User: What surface does this antibody Fv cover on 6-carboxy-5,6,7,8-tetrahydropterin synthase from Candidatus Cloacimonadota?

Target: MYKLNVTSHFSAAHKLVGYNGPCRNIHGHNWKVRIGILCKNSDEIGLTIDFGIVKAELAKIMNKLDHTMLNELEYFNKTNPTSENISKFIYKEISKTLNNDNCCVADVEVWESEKSSITYFENA

Starting design: VH: EVQLVESGGGLVQPGGSLRLSCAASGFTSNNYSIHWVRQAPGKGLEWVASIRPSTGSTSYADSVKGRFTISADTSKNTAYLQMNSLRAEDTAVYYCARIHKLFLLYWGQGTLVTVSS VL: DIQMTQSPSSLSASVGDRVTITCRASQSIEELLAWYQQKPGKAPKLLIYSATSLQSGVPSRFSGSRSGTDFTLTISSLQPEDFATYYCQQNLRNPLTFGQGTKVEIK

Advisor: Mostly loops. The heavy chain covers the target's Asn99 to Cys104 stretch and reaches Glu122, while the light chain meets target Met1, Lys40 and Asn123. Numbering is sequential along each chain. None of these antibodies has been made or assayed, so structures and binding effects alike are predictions.

User: What does the substitution light p.Leu32Asp do?

Advisor: Predicted binding is reduced. Light Leu32, in CDR-L1, rests against target Met1 and Lys40, and with aspartate no reliable complex emerges. A nonpolar surface probably serves better here than a short, charged group, even beside a lysine.

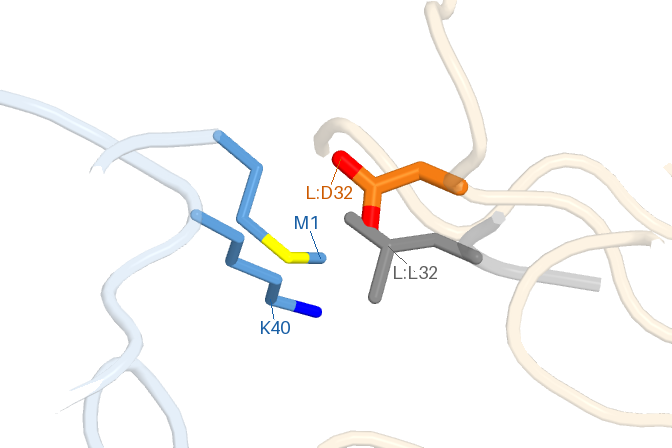
Light p.Leu32Asp, with the old side chain gray, the new one orange, and target Met1 and Lys40 blue. Throughout, dashed lines are the polar contacts of just the one model drawn; the text goes by what most predictions agree on, which may be fewer bonds.

User: And heavy p.Tyr32His/heavy p.Ile99Thr/light p.Leu32Arg?

Advisor: This variant is predicted to bind more weakly. Originally, heavy Tyr32 touches target Asn99 and Asn100, heavy Ile99 meets target Asp101, and light Leu32 covers target Met1 and Lys40. All become more polar, but the variant's placement is uncertain and no single substitution can be blamed.

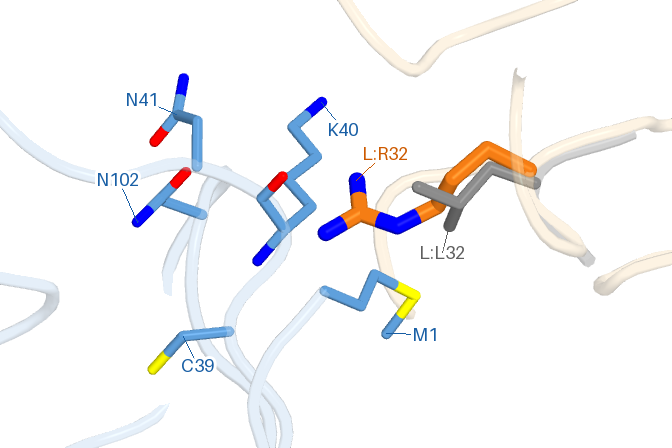
Light p.Leu32Arg overlaid on the earlier design's pose, near target Met1, Lys40 and Asn41.

User: What about heavy p.Tyr32Asn alone?

Advisor: Predicted binding is improved, and this becomes the running best. The smaller CDR-H1 side chain stays against target Asn100 but gives up Asn99. A compact amide may suit this polar loop, though the contacts alone do not explain the gain.

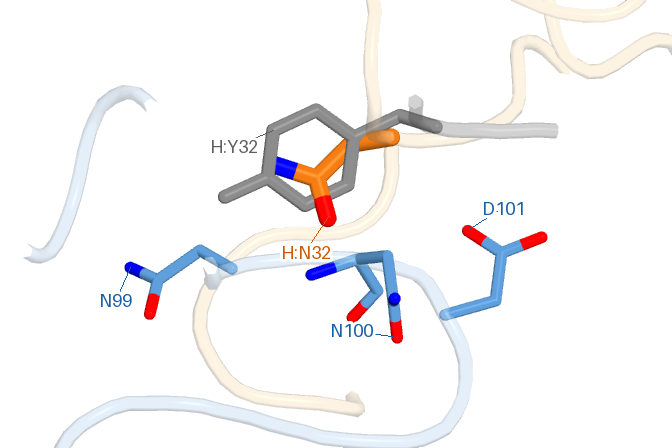
Heavy p.Tyr32Asn beside target Asn99, Asn100 and Asp101.

User: How does heavy p.Lys101Ala fare?

Advisor: It brings a large predicted loss. In the running best, this CDR-H3 lysine donates hydrogen bonds to target Tyr91 and the backbone of Glu122. Alanine has neither the reach nor the amino group, which likely explains why no dependable binding mode is found.

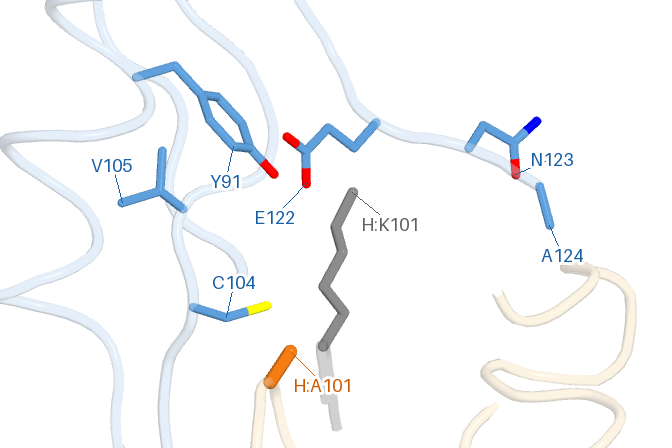
Heavy p.Lys101Ala near target Tyr91, Glu122 and Asn123.

User: What happens with heavy p.Ser29Asn/heavy p.Leu102Asn/light p.Glu31Leu?

Advisor: Predicted binding is sharply reduced, with no trustworthy pose. Beforehand, heavy Ser29 grazes target Lys96, light Glu31 touches target Met1, and heavy Leu102 lies across target Asn102, Cys103 and Cys104. Losing that leucine's nonpolar packing is a plausible cause, but this step does not isolate it.

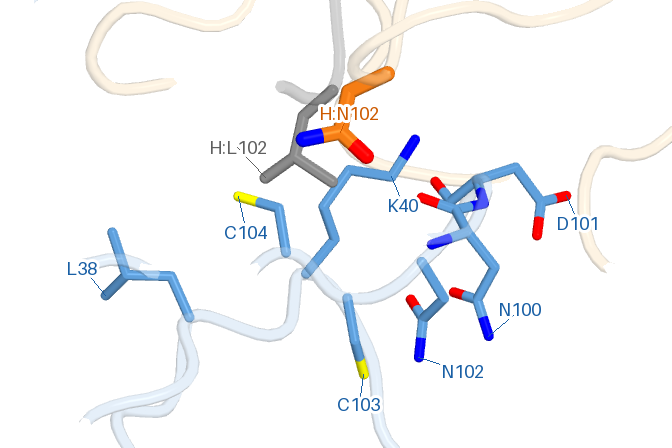
Heavy p.Leu102Asn beside target Asn102, Cys103 and Cys104.

User: And heavy p.Ser33Gly/heavy p.Leu102Ile/light p.Tyr49His?

Advisor: The combination is predicted to weaken binding. Heavy Gly33 keeps the backbone hydrogen bond to target Asp101 but lacks the one from serine's hydroxyl. Heavy Ile102 trades target Cys104 for Lys40 and Asp101, and light His49 settles against target Ala124, which tyrosine only brushed.

Heavy Asn32 also loses target Asn100. New contacts, including a hydrogen bond from heavy His35 to target Asp101, apparently do not compensate.

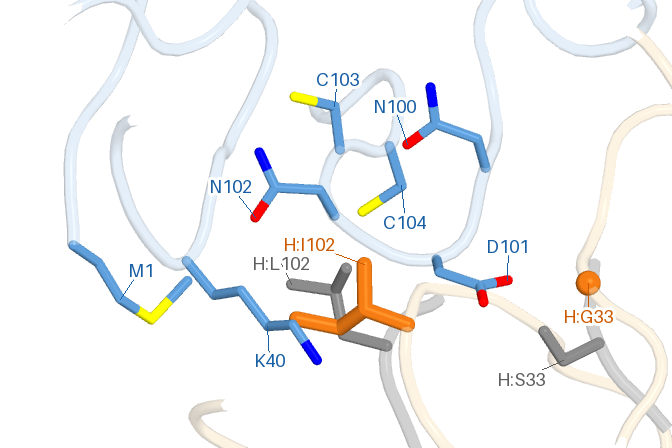
Heavy p.Ser33Gly/heavy p.Leu102Ile with target Lys40 and Asp101 to Cys104.

User: What comes of heavy p.Asn31Phe/heavy p.Ser33Arg/light p.Tyr49Phe?

Advisor: A large predicted loss, and the antibody cannot be placed with confidence. Heavy Asn31 had hydrogen-bonded to target Thr97's backbone and heavy Ser33 to target Asp101, while light Tyr49 only skimmed the target's C-terminus. Bulky replacements may crowd the small polar CDR-H1 sites, though the effects cannot be separated.

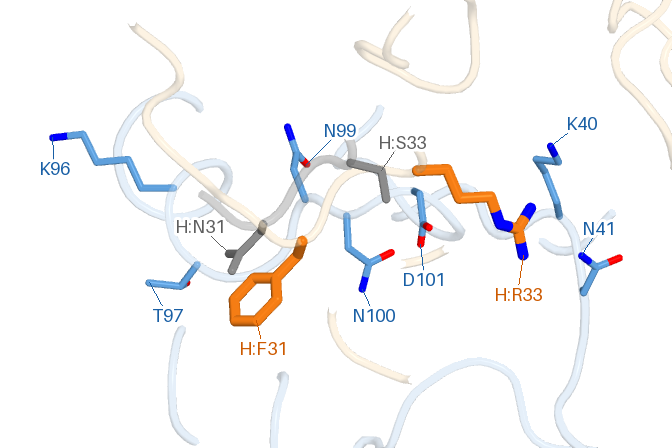
Heavy p.Asn31Phe/heavy p.Ser33Arg near target Thr97, Asn100 and Asp101.

User: How about heavy p.Ser33Arg/heavy p.Arg52Thr/light p.Asn91Trp?

Advisor: It is predicted to bind far more weakly, without a reliable pose. In the running best, heavy Arg52 has no consistent target contact, and light Asn91's backbone hydrogen-bonds to target Lys40. Heavy Arg33 recurs from the previous step, suggesting, without proving, that opposite charge cannot replace serine's close fit to target Asp101.

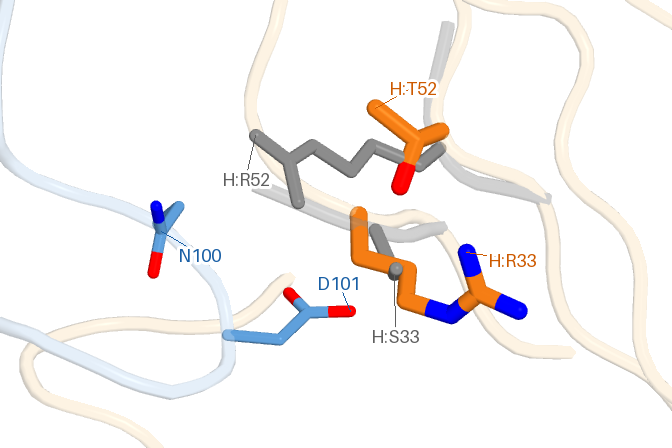
Heavy p.Ser33Arg/heavy p.Arg52Thr overlaid on the earlier design's pose, beside target Asn100 and Asp101.

User: What does heavy p.Asn31Leu do by itself?

Advisor: Predicted binding is greatly reduced, and no convincing complex forms. The asparagine lies against target Asn100 and bonds to the backbone of Thr97. Leucine is similar in size, but its side chain cannot hydrogen-bond, so polarity seems to matter here.

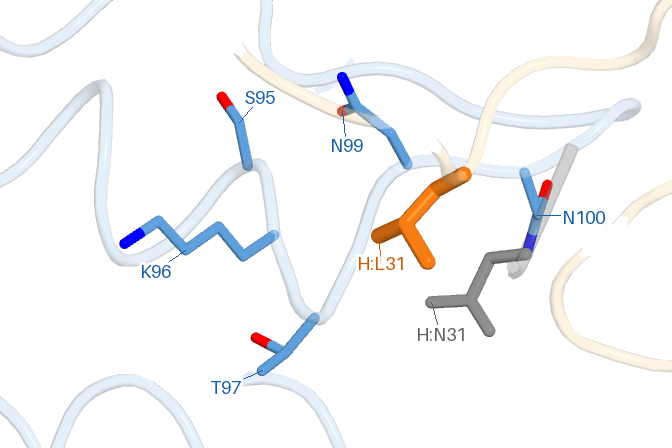
Heavy p.Asn31Leu near target Thr97 and Asn100.

User: And heavy p.Asn32Glu/light p.Tyr49Leu/light p.Gln55Tyr?

Advisor: This gives a predicted gain, and all three enter the running best. Heavy Glu32 reaches target Asn99 as well as Asn100. Light Leu49, in the framework, and light Tyr55, in CDR-L2, sit against target Ala124, which their predecessors only grazed. Heavy Lys101 adds packing against target Glu122, while heavy Ile99 leaves target Asp101. Closer coverage of the C-terminus may contribute, but the credit is shared.

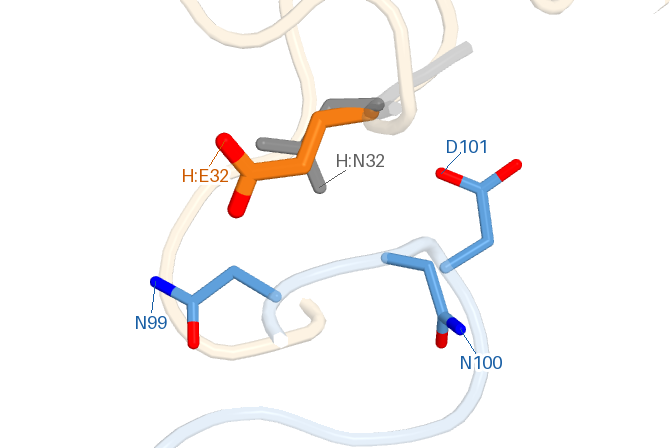
Heavy p.Asn32Glu beside target Asn99, Asn100 and Asp101.

User: What about light p.Leu32Met?

Advisor: Predicted binding is essentially unchanged, so leucine stays. Methionine keeps target Lys40 but loses Met1, and heavy Lys101 no longer packs against target Glu122. Another nonpolar side chain seems tolerable where aspartate is not.

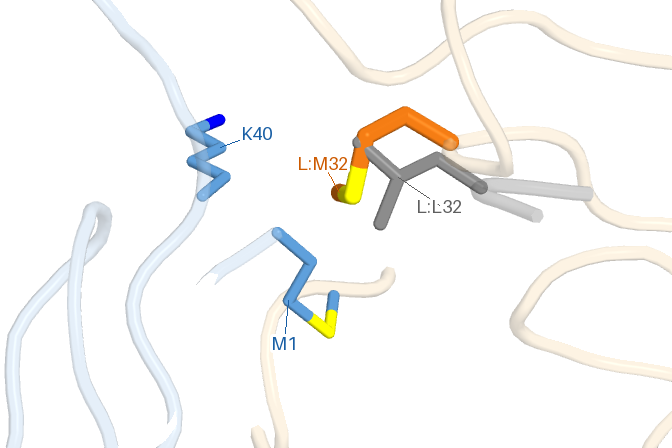
Light p.Leu32Met beside target Met1 and Lys40.

User: How does heavy p.Glu32Trp/light p.Ser53Pro/light p.Tyr55Arg fare?

Advisor: It is predicted to weaken binding greatly, leaving the pose unresolved. Heavy Glu32 had touched target Asn99 and Asn100, and light Tyr55 target Ala124, while light Ser53 had no stable partner on the target. Tryptophan might crowd the target loop, or proline distort CDR-L2, but neither is examined alone.

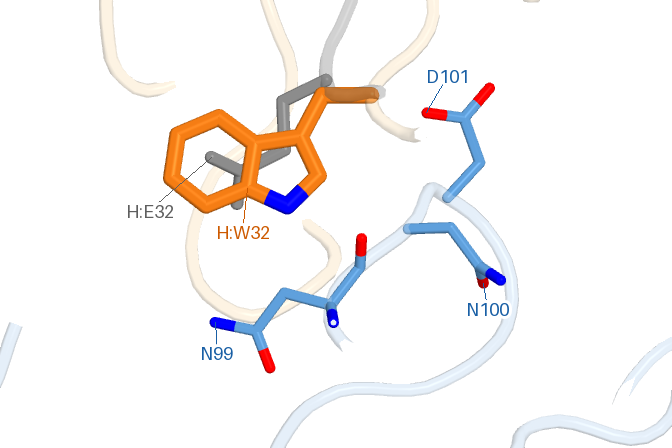
Heavy p.Glu32Trp near target Asn99, Asn100 and Asp101.

User: And heavy p.Glu32Asp?

Advisor: The predicted loss is large. Glutamate lies along target Asn99 and Asn100, whereas aspartate yields no dependable arrangement. Length alone is an unlikely explanation, because the equally short asparagine is accepted here. Perhaps a negative charge fits only when held farther from the backbone.

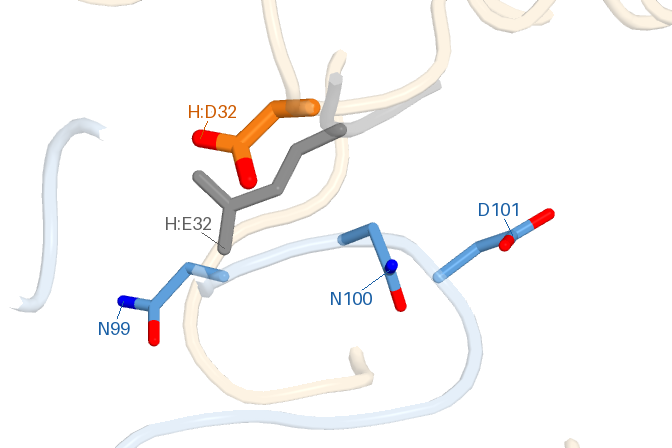
Heavy p.Glu32Asp beside target Asn99, Asn100 and Asp101.

User: What follows from heavy p.Lys101Thr/light p.Ser53Tyr/light p.Leu92Ser?

Advisor: Predicted binding is reduced. Heavy Lys101's hydrogen bonds to the backbone of target Glu122 and Asn123 give way to threonine's glancing contact with target Cys104 and Asn123. Light position 53 still makes no lasting contact. Light Ser92 gains a backbone hydrogen bond to target Asn41, and heavy Ile99 regains target Asp101, but losing the lysine probably outweighs both, consistent with the alanine result.

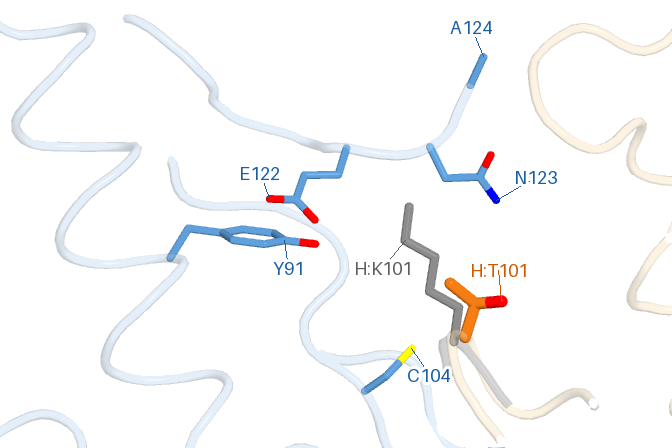
Heavy p.Lys101Thr near target Cys104, Glu122 and Asn123.

User: What about light p.Glu30Lys/light p.Leu32Phe/light p.Tyr55Arg?

Advisor: This variant is predicted to bind more tightly and becomes the running best. Light Lys30 hydrogen-bonds to target Asn41, where glutamate bonded to target Met1's backbone. Light Phe32 keeps target Met1 and Lys40 under a broader nonpolar face, and light Arg55 retains target Ala124.

Heavy Lys101 and Leu105 now also meet target Ala124, and heavy Ile99 returns to target Asp101. The whole interface may be seated better, though no substitution is isolated.

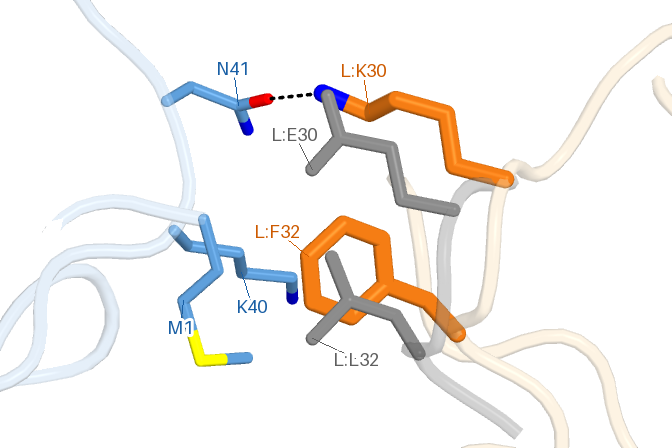
Light p.Glu30Lys/light p.Leu32Phe with target Met1, Lys40 and Asn41.

User: And light p.Leu49Gly?

Advisor: That is a predicted loss. Without a side chain, this position leaves target Ala124, as does heavy Lys101. Heavy Ser29 gains a hydrogen bond to target Asn99's backbone and heavy Leu102 touches target Lys40, but enclosing the terminal alanine appears to matter more.

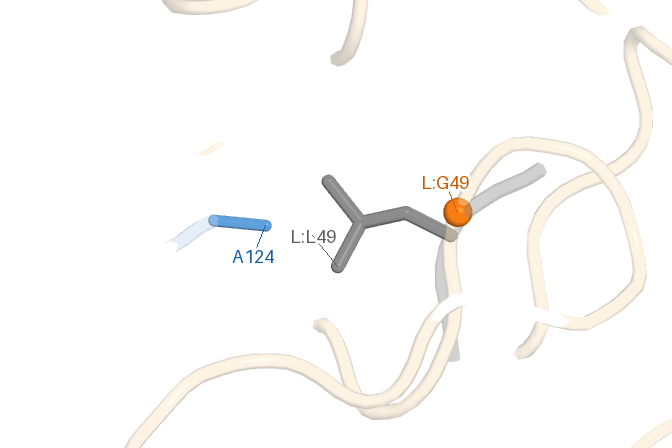
Light p.Leu49Gly beside target Ala124.

User: What does heavy p.Asn31Pro/heavy p.Ile99Leu/light p.Glu31Gln do?

Advisor: Predicted binding is much reduced. Heavy Pro31 loses target Asn100, heavy Leu99 keeps target Asp101, and light Gln31 engages target Met1 more fully. Heavy Ser33 loses its backbone hydrogen bond to target Asp101, although heavy Arg52 gains a salt bridge there and light Ser56 bonds to target Ala124's backbone. Proline may reshape CDR-H1, but the other substitutions could contribute.

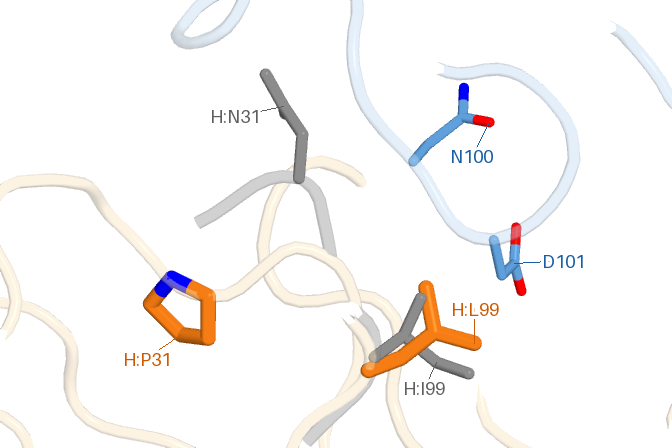
Heavy p.Asn31Pro/heavy p.Ile99Leu near target Asn100 and Asp101, with the old binder overlaid on the new pose.

User: Which design is best overall?

Advisor: The one carrying heavy p.Tyr32Glu/light p.Glu30Lys/light p.Leu32Phe/light p.Tyr49Leu/light p.Gln55Arg relative to the start. It is predicted to bind far more tightly than the starting design, with moderate confidence in the modelled interface.

Final design: VH: EVQLVESGGGLVQPGGSLRLSCAASGFTSNNESIHWVRQAPGKGLEWVASIRPSTGSTSYADSVKGRFTISADTSKNTAYLQMNSLRAEDTAVYYCARIHKLFLLYWGQGTLVTVSS VL: DIQMTQSPSSLSASVGDRVTITCRASQSIKEFLAWYQQKPGKAPKLLILSATSLRSGVPSRFSGSRSGTDFTLTISSLQPEDFATYYCQQNLRNPLTFGQGTKVEIK

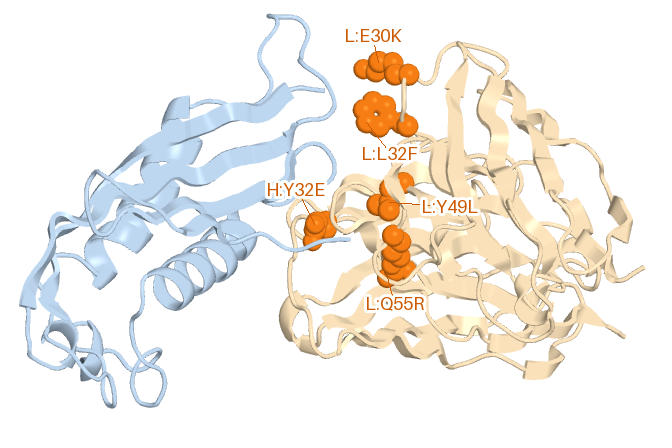
The whole final complex, with the target pale blue, the binder pale orange, and side chains that differ from the start as orange spheres.

User: What does this target want from a binder?

Advisor: Along the target's Asn99 to Asp101 loop, the predictions favor polar CDR-H1 residues: asparagine at heavy 31, glutamate or asparagine at heavy 32, and serine at heavy 33, bonding to target Asp101 through backbone and hydroxyl. In CDR-H3, they favor a long hydrogen-bond donor, heavy Lys101, reaching target Tyr91 and Glu122, with nonpolar heavy Leu102 over target Asn102 to Cys104. The evidence for heavy 33 and 102 comes only from combined substitutions.

On the light chain, they favor a nonpolar residue at 32 against target Met1 and Lys40, and leucine at 49 against target Ala124. Light Lys30 and Arg55 fit as part of a group.

They argue against aspartate at position 32 of either chain, leucine at heavy 31, and trimming heavy Lys101 or light Leu49. Less certainly, they also disfavor introducing proline or bulky side chains at heavy 31 to 33.